A minibinder against a PAS domain-containing protein

We start with a 68-residue helical minibinder set against a PAS domain-containing protein from Tistlia consotensis. Every structure and every verdict on binding here comes from prediction, and none has been measured.

The target sequence: MPPFDSKPLPPDRQPPGAGEAVRSDSEPEWLDRLGVEQPTLRRLGGYWQRLRAGRAMPRRDELEPWAIPDLLPHLWIWRVQAEPPTFFLRLAGGRINRLLGDWRRGSELGEVVPAHAQAPLRARYGRVAFGPAVLRARGYALLGREYGVRVRAERLLLPLGGGADAAEDILGITWYEDLPRRGATDIPDGGDESVLALDTLDSLSVIGDGPSRVVARS

The starting design: MKDFFKKFKKKSEKEQEETLEDIIEFIEELAGDSKDELLDILAEGASDNDFLKAYLKKLIKKLKKKRK

The binder's second helix lies along the target. Its I23 and I27 rest on target P65 and W66, F26 sits among P65, L72, L75 and L91, and L30 reaches R60 and I77. Binder D22 touches target L72, and E29 forms a salt bridge with target R105. Target W66 also meets binder M1 and F4, along with L38, I41 and L42 from the third helix. Each mutant is built on the best design so far, which we call the parent sequence.

Mutant 1. After A43I, predicted binding is far better than that of the parent sequence. Position 43 lies in the third helix, and neither alanine nor isoleucine makes a steady contact with the target, so the contacts do not explain the gain. The pose shifts, and the larger side chain may act through packing within the binder. We carry A43I forward.

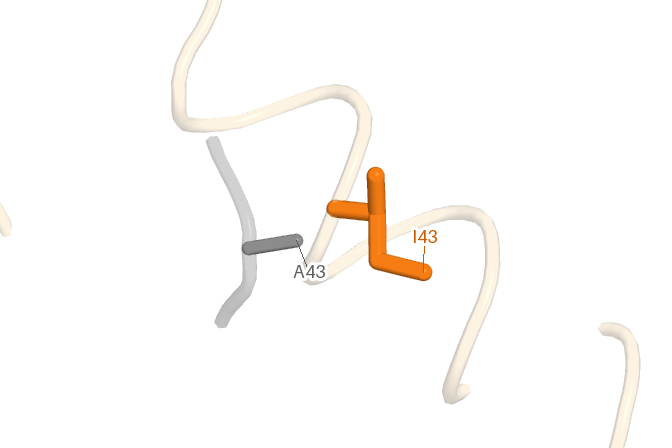
A43I, with no target residue near enough to draw; in the close-ups the old side chain is gray, the new one orange and target residues blue. Only one of the repeated predictions is pictured each time, with dashes for its possible hydrogen bonds; some don't hold up in repeat predictions, and the text doesn't count them.

Mutant 2. In the F26T, I41F variant, modelled recognition of the target is far poorer than in the parent sequence. Small, polar threonine replaces the ring that lies among target P65, L72, L75 and L91, while phenylalanine adds bulk where I41 meets target W66. The model cannot place this binder reliably, and either edit could be responsible.

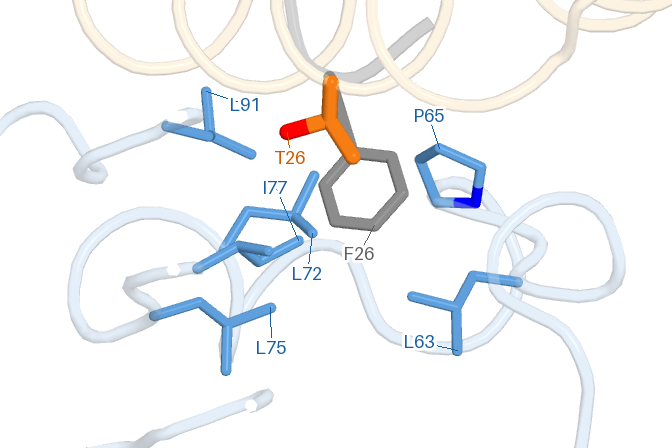
F26T with target L63, P65, L72, L75, I77 and L91.

Mutant 3. If K66W is made, binding is predicted to be poorer. Binder K66, in the fourth helix, has no lasting contact with the target. The tryptophan only grazes target R105, and the pose moves. A large hydrophobic ring apparently finds little to bury itself against here, so we keep the lysine.

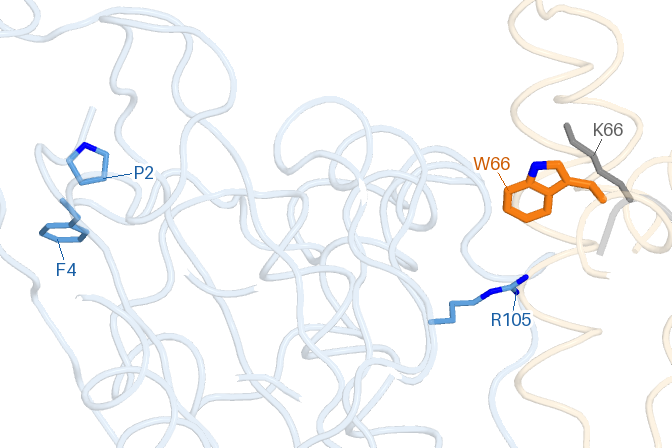
K66W with target P2, F4 and R105.

Mutant 4. Against the target, the F4Q, F26Y variant is computed to perform far worse than the parent sequence. Glutamine removes the first-helix ring that lies on target W66 and P69, and tyrosine adds a hydroxyl where F26 faces hydrophobic side chains. Both edits bring polar groups to nonpolar contacts, a plausible cost, but no dependable pose emerges and we cannot separate them.

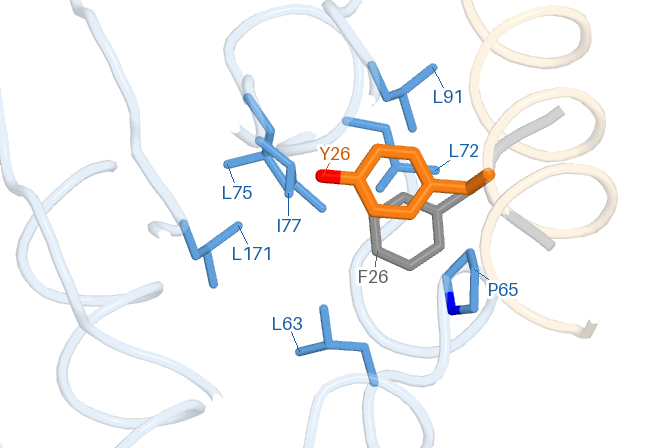
F26Y with target L63, P65, L72, L75, I77, L91 and L171.

Mutant 5. Per the model, F4W with E25P probably lowers affinity a great deal. Tryptophan enlarges the ring beside target W66 and P69. Binder E25 only brushes target L91, but proline lacks a backbone amide hydrogen and may distort the helix that carries neighbouring F26. The placement is uncertain, and this pair cannot tell us whether tryptophan alone would fit.

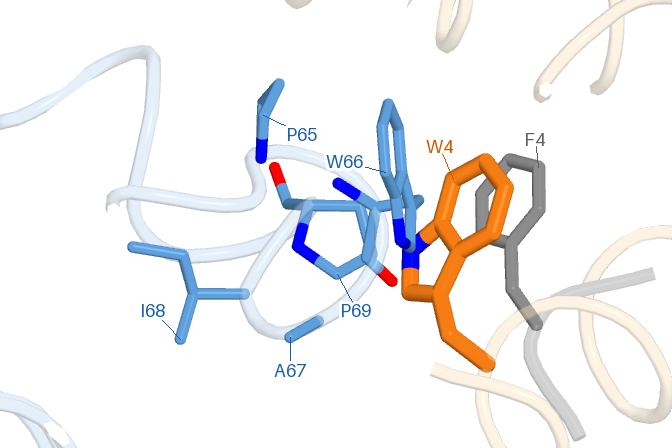
F4W laid onto the parent sequence's pose, with target P65, W66, A67, I68 and P69.

Mutant 6. After F26L and G45A, predicted binding is far worse than that of the parent sequence. Leucine keeps position 26 hydrophobic but lacks the broad face that spans target P65, L72, L75 and L91. Binder G45 has no steady target contact, though an added methyl could disturb packing around the third helix. The model settles on no pose, leaving both explanations open.

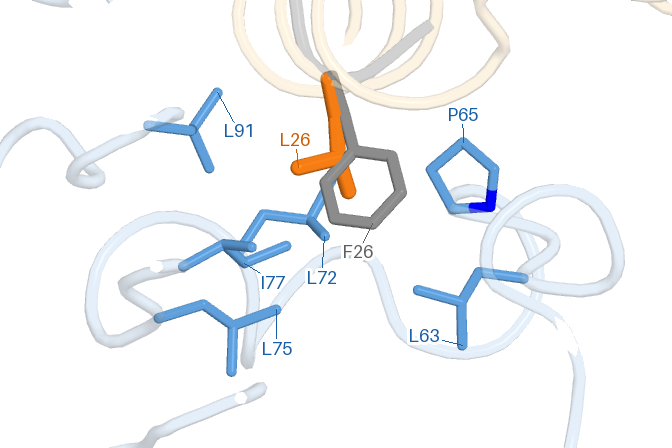
F26L laid onto the parent sequence's pose, with target L63, P65, L72, L75, I77 and L91.

Mutant 7. In the D22W variant, recognition of the target is predicted to be poorer than in the parent sequence. The aspartate, in the second helix, touches target L72. Tryptophan keeps that contact and adds target G93 and G94, with a shift in pose. Touching more is not enough here, perhaps because the binder must move to make room for the ring.

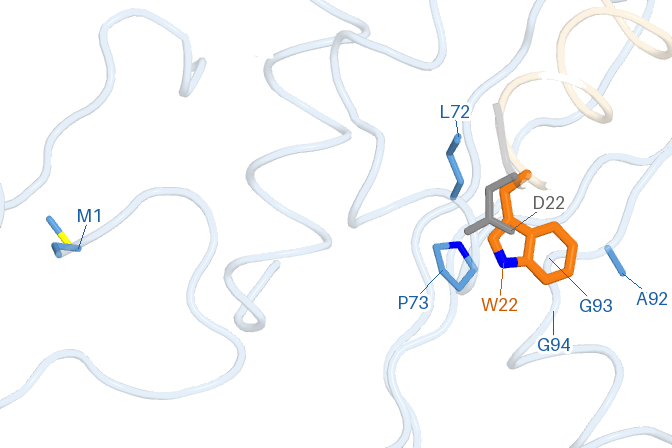
D22W with target M1, L72, P73, A92, G93 and G94.

Mutant 8. If L42N is made, binding is expected to be far poorer. The leucine lies against target W66, whereas asparagine holds no steady contact. As the pose shifts, binder L38 and I41 also leave W66 and L30 leaves target I77, although I23 picks up target P69. This single edit suggests that L42 supports a whole hydrophobic cluster around the target's tryptophan.

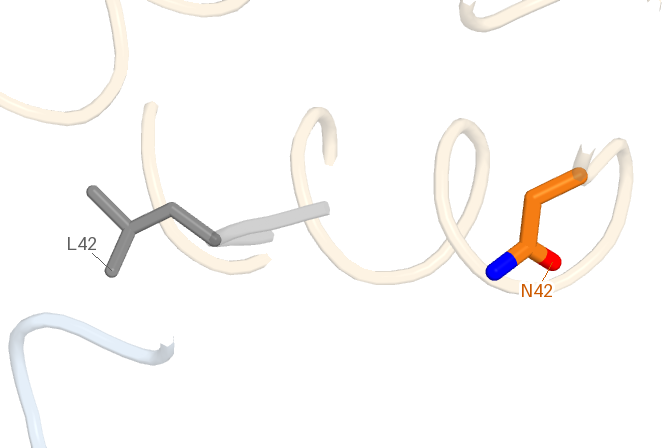
L42N with the old binder laid onto the new pose, and no target residue near enough to draw.

Mutant 9. Against the target, the F26K, R67S variant is predicted to perform far worse than the parent sequence. Serine removes a fourth-helix positive charge close to target R105, which in principle eases repulsion. Lysine, however, brings a charge to the nonpolar patch that F26 covers. That seems the likelier problem, though the edits come together and give no trustworthy pose.

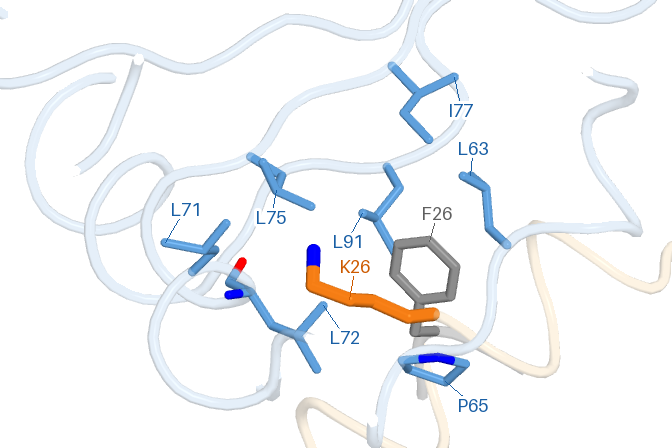
F26K laid onto the parent sequence's pose, with target L63, P65, L71, L72, L75, I77 and L91.

Mutant 10. Per the model, F26V with K66F probably lowers affinity sharply. Valine is likely too short to span the patch beneath F26, and phenylalanine puts a ring where the binder's lysine has no steady partner. Again the binder is not placed with confidence. Every replacement of F26 so far fares very badly, though always alongside another edit.

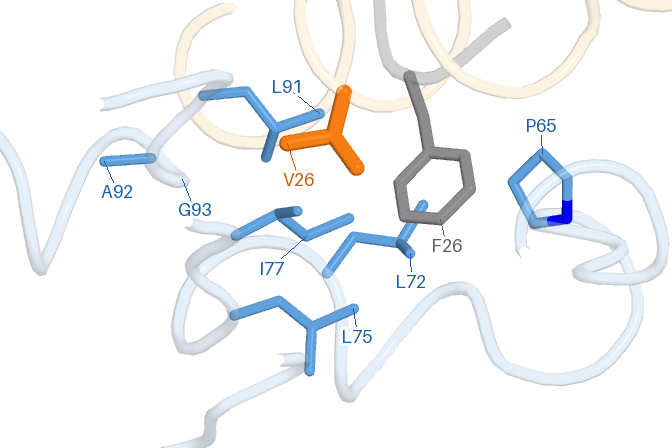
F26V with target P65, L72, L75, I77, L91, A92 and G93.

Mutant 11. After E25D and L42N, computed binding is far worse than that of the parent sequence. Position 25 trades a glancing touch on target L91 for a salt bridge with target R105, while position 42 again loses target W66. In the shifted pose, binder F4 and L38 also leave W66, and L30 exchanges target I77 for P65. L42N is very costly by itself, and the new salt bridge does not rescue it.

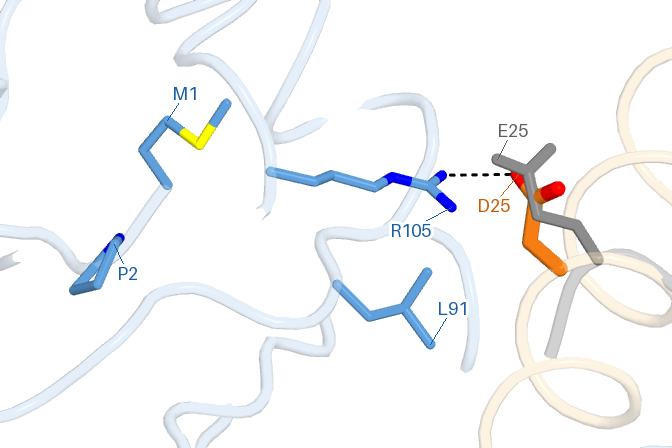
E25D with target M1, P2, L91 and R105.

Mutant 12. In the L30K, S34G variant, modelled recognition of the target is far poorer than in the parent sequence. Binder L30 lies against target R60 and I77, with a backbone hydrogen bond to R60, so lysine would bring a positive charge next to an arginine. S34 only skims target D61, but glycine may loosen the third helix. With no reliable pose, both remain conjectures.

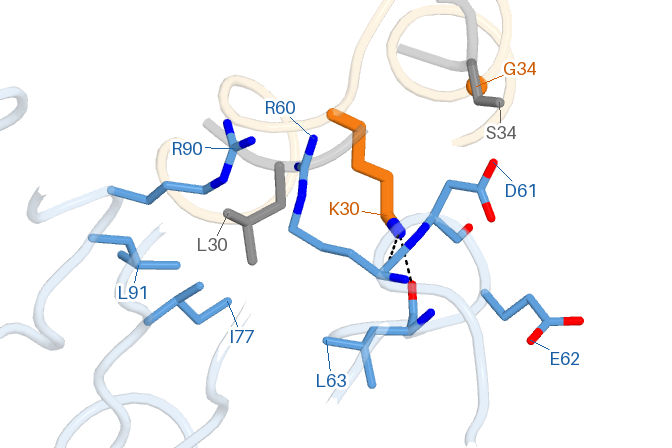
L30K and S34G with target R60, D61, E62, L63, I77, R90 and L91.

Mutant 13. If I23L and A31K are made, binding is predicted to be better. In the parent sequence, I23 touches target P65 and W66; leucine keeps both and reaches L72 too. Binder A31 scarcely meets target D61, whereas lysine hydrogen-bonds to the backbone of D61 and L63 and lies against W66. That suits a side chain with a nonpolar stem and a charged tip. The pose shifts, and binder D22 gains a hydrogen bond to the backbone of target G94, while I27 loses P65 and I41 loses W66. We cannot divide the credit, and both edits go forward.

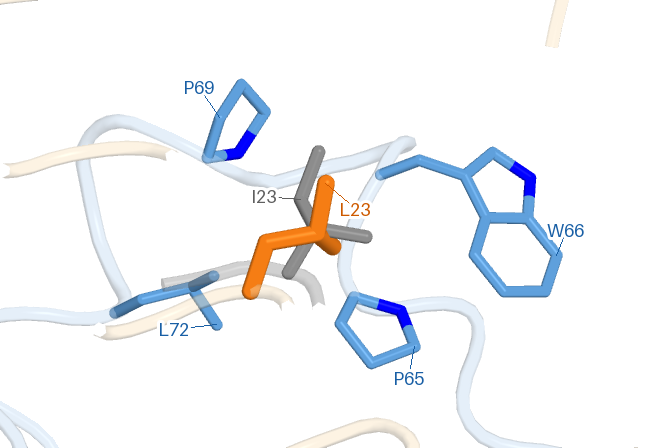
I23L with target P65, W66, P69 and L72.

Mutant 14. Against the target, the D22E, K31A variant is computed to perform far worse than the new parent sequence. Glutamate retains target L72 and the hydrogen bond to G94, trading G93 for P73. Alanine gives up the lysine's hydrogen bonds and its contact with target W66. The pose moves, and binder E29 gains a backbone hydrogen bond to target R60. The lost lysine contacts look like the larger cost, but D22E may contribute. We keep D22 and K31.

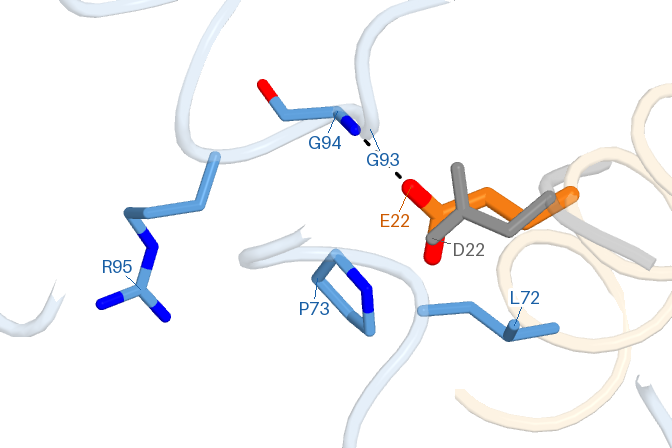
D22E with target L72, P73, G93, G94 and R95.

Mutant 15. Per the model, E21V with R67F probably boosts affinity over the parent sequence. Position 21, in the second helix, has no steady target contact before or after. At position 67, an arginine close to target R105 becomes a phenylalanine that rests against it. Replacing repulsion with a ring that can lie along an arginine is a reasonable explanation, though E21V may help indirectly. Both edits are kept.

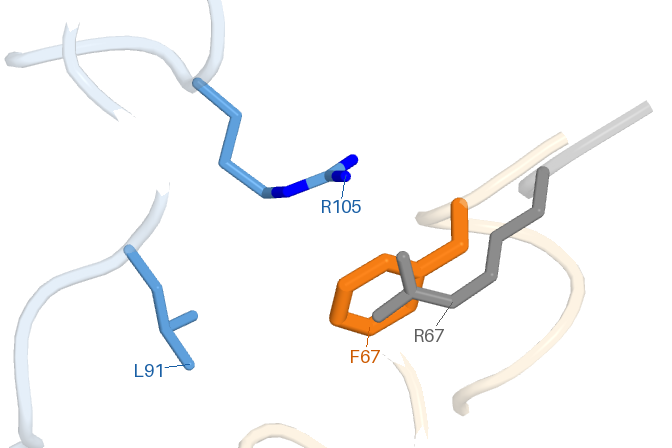
R67F with the old binder laid onto the new pose, and target L91 and R105.

That last mutant is the best design overall, carrying E21V, I23L, A31K, A43I and R67F. Its interface is modelled with confidence, and its predicted binding is far better than that of the starting design.

The final sequence: MKDFFKKFKKKSEKEQEETLVDLIEFIEELKGDSKDELLDILIEGASDNDFLKAYLKKLIKKLKKKFK

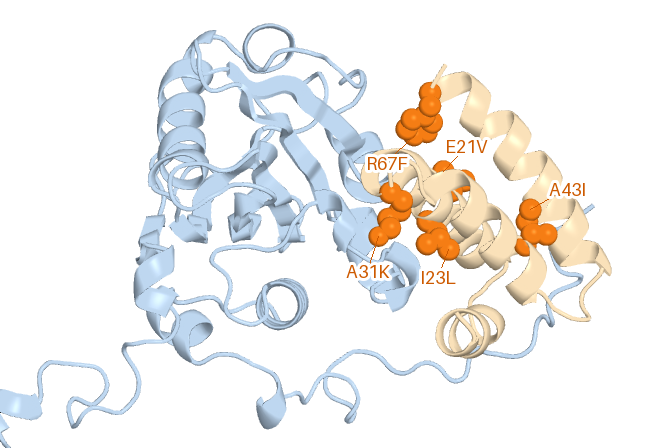
The whole final complex, with the target pale blue, the binder pale orange and the side chains that differ from the start as orange spheres.

So what does this target want? The predictions favor a hydrophobic centre carried by the binder's second helix: phenylalanine at 26 among target P65, L72, L75 and L91, leucine at 23 on P65, W66 and L72, and leucine at 30 by L63 and I77. They favor nonpolar side chains around target W66, from binder F4, I27 and L38. Leucine at 42 and isoleucine at 43 are also favored, though neither is a steady contact in the final model.

Around that centre, the models favor lysine at 31 reaching the backbone of target D61 and L63, aspartate at 22 beside G94, glutamate at 29 pairing with R90 and R105, and phenylalanine at 67 against R105. Binder F8, Q16, L20 and L52 also meet the target's own F4.

The predictions argue directly against asparagine at 42 and tryptophan at 22 or 66. From paired edits, and so less firmly, they discourage replacing F26, putting proline in the second helix, placing lysine at 30, or cutting K31 back to alanine.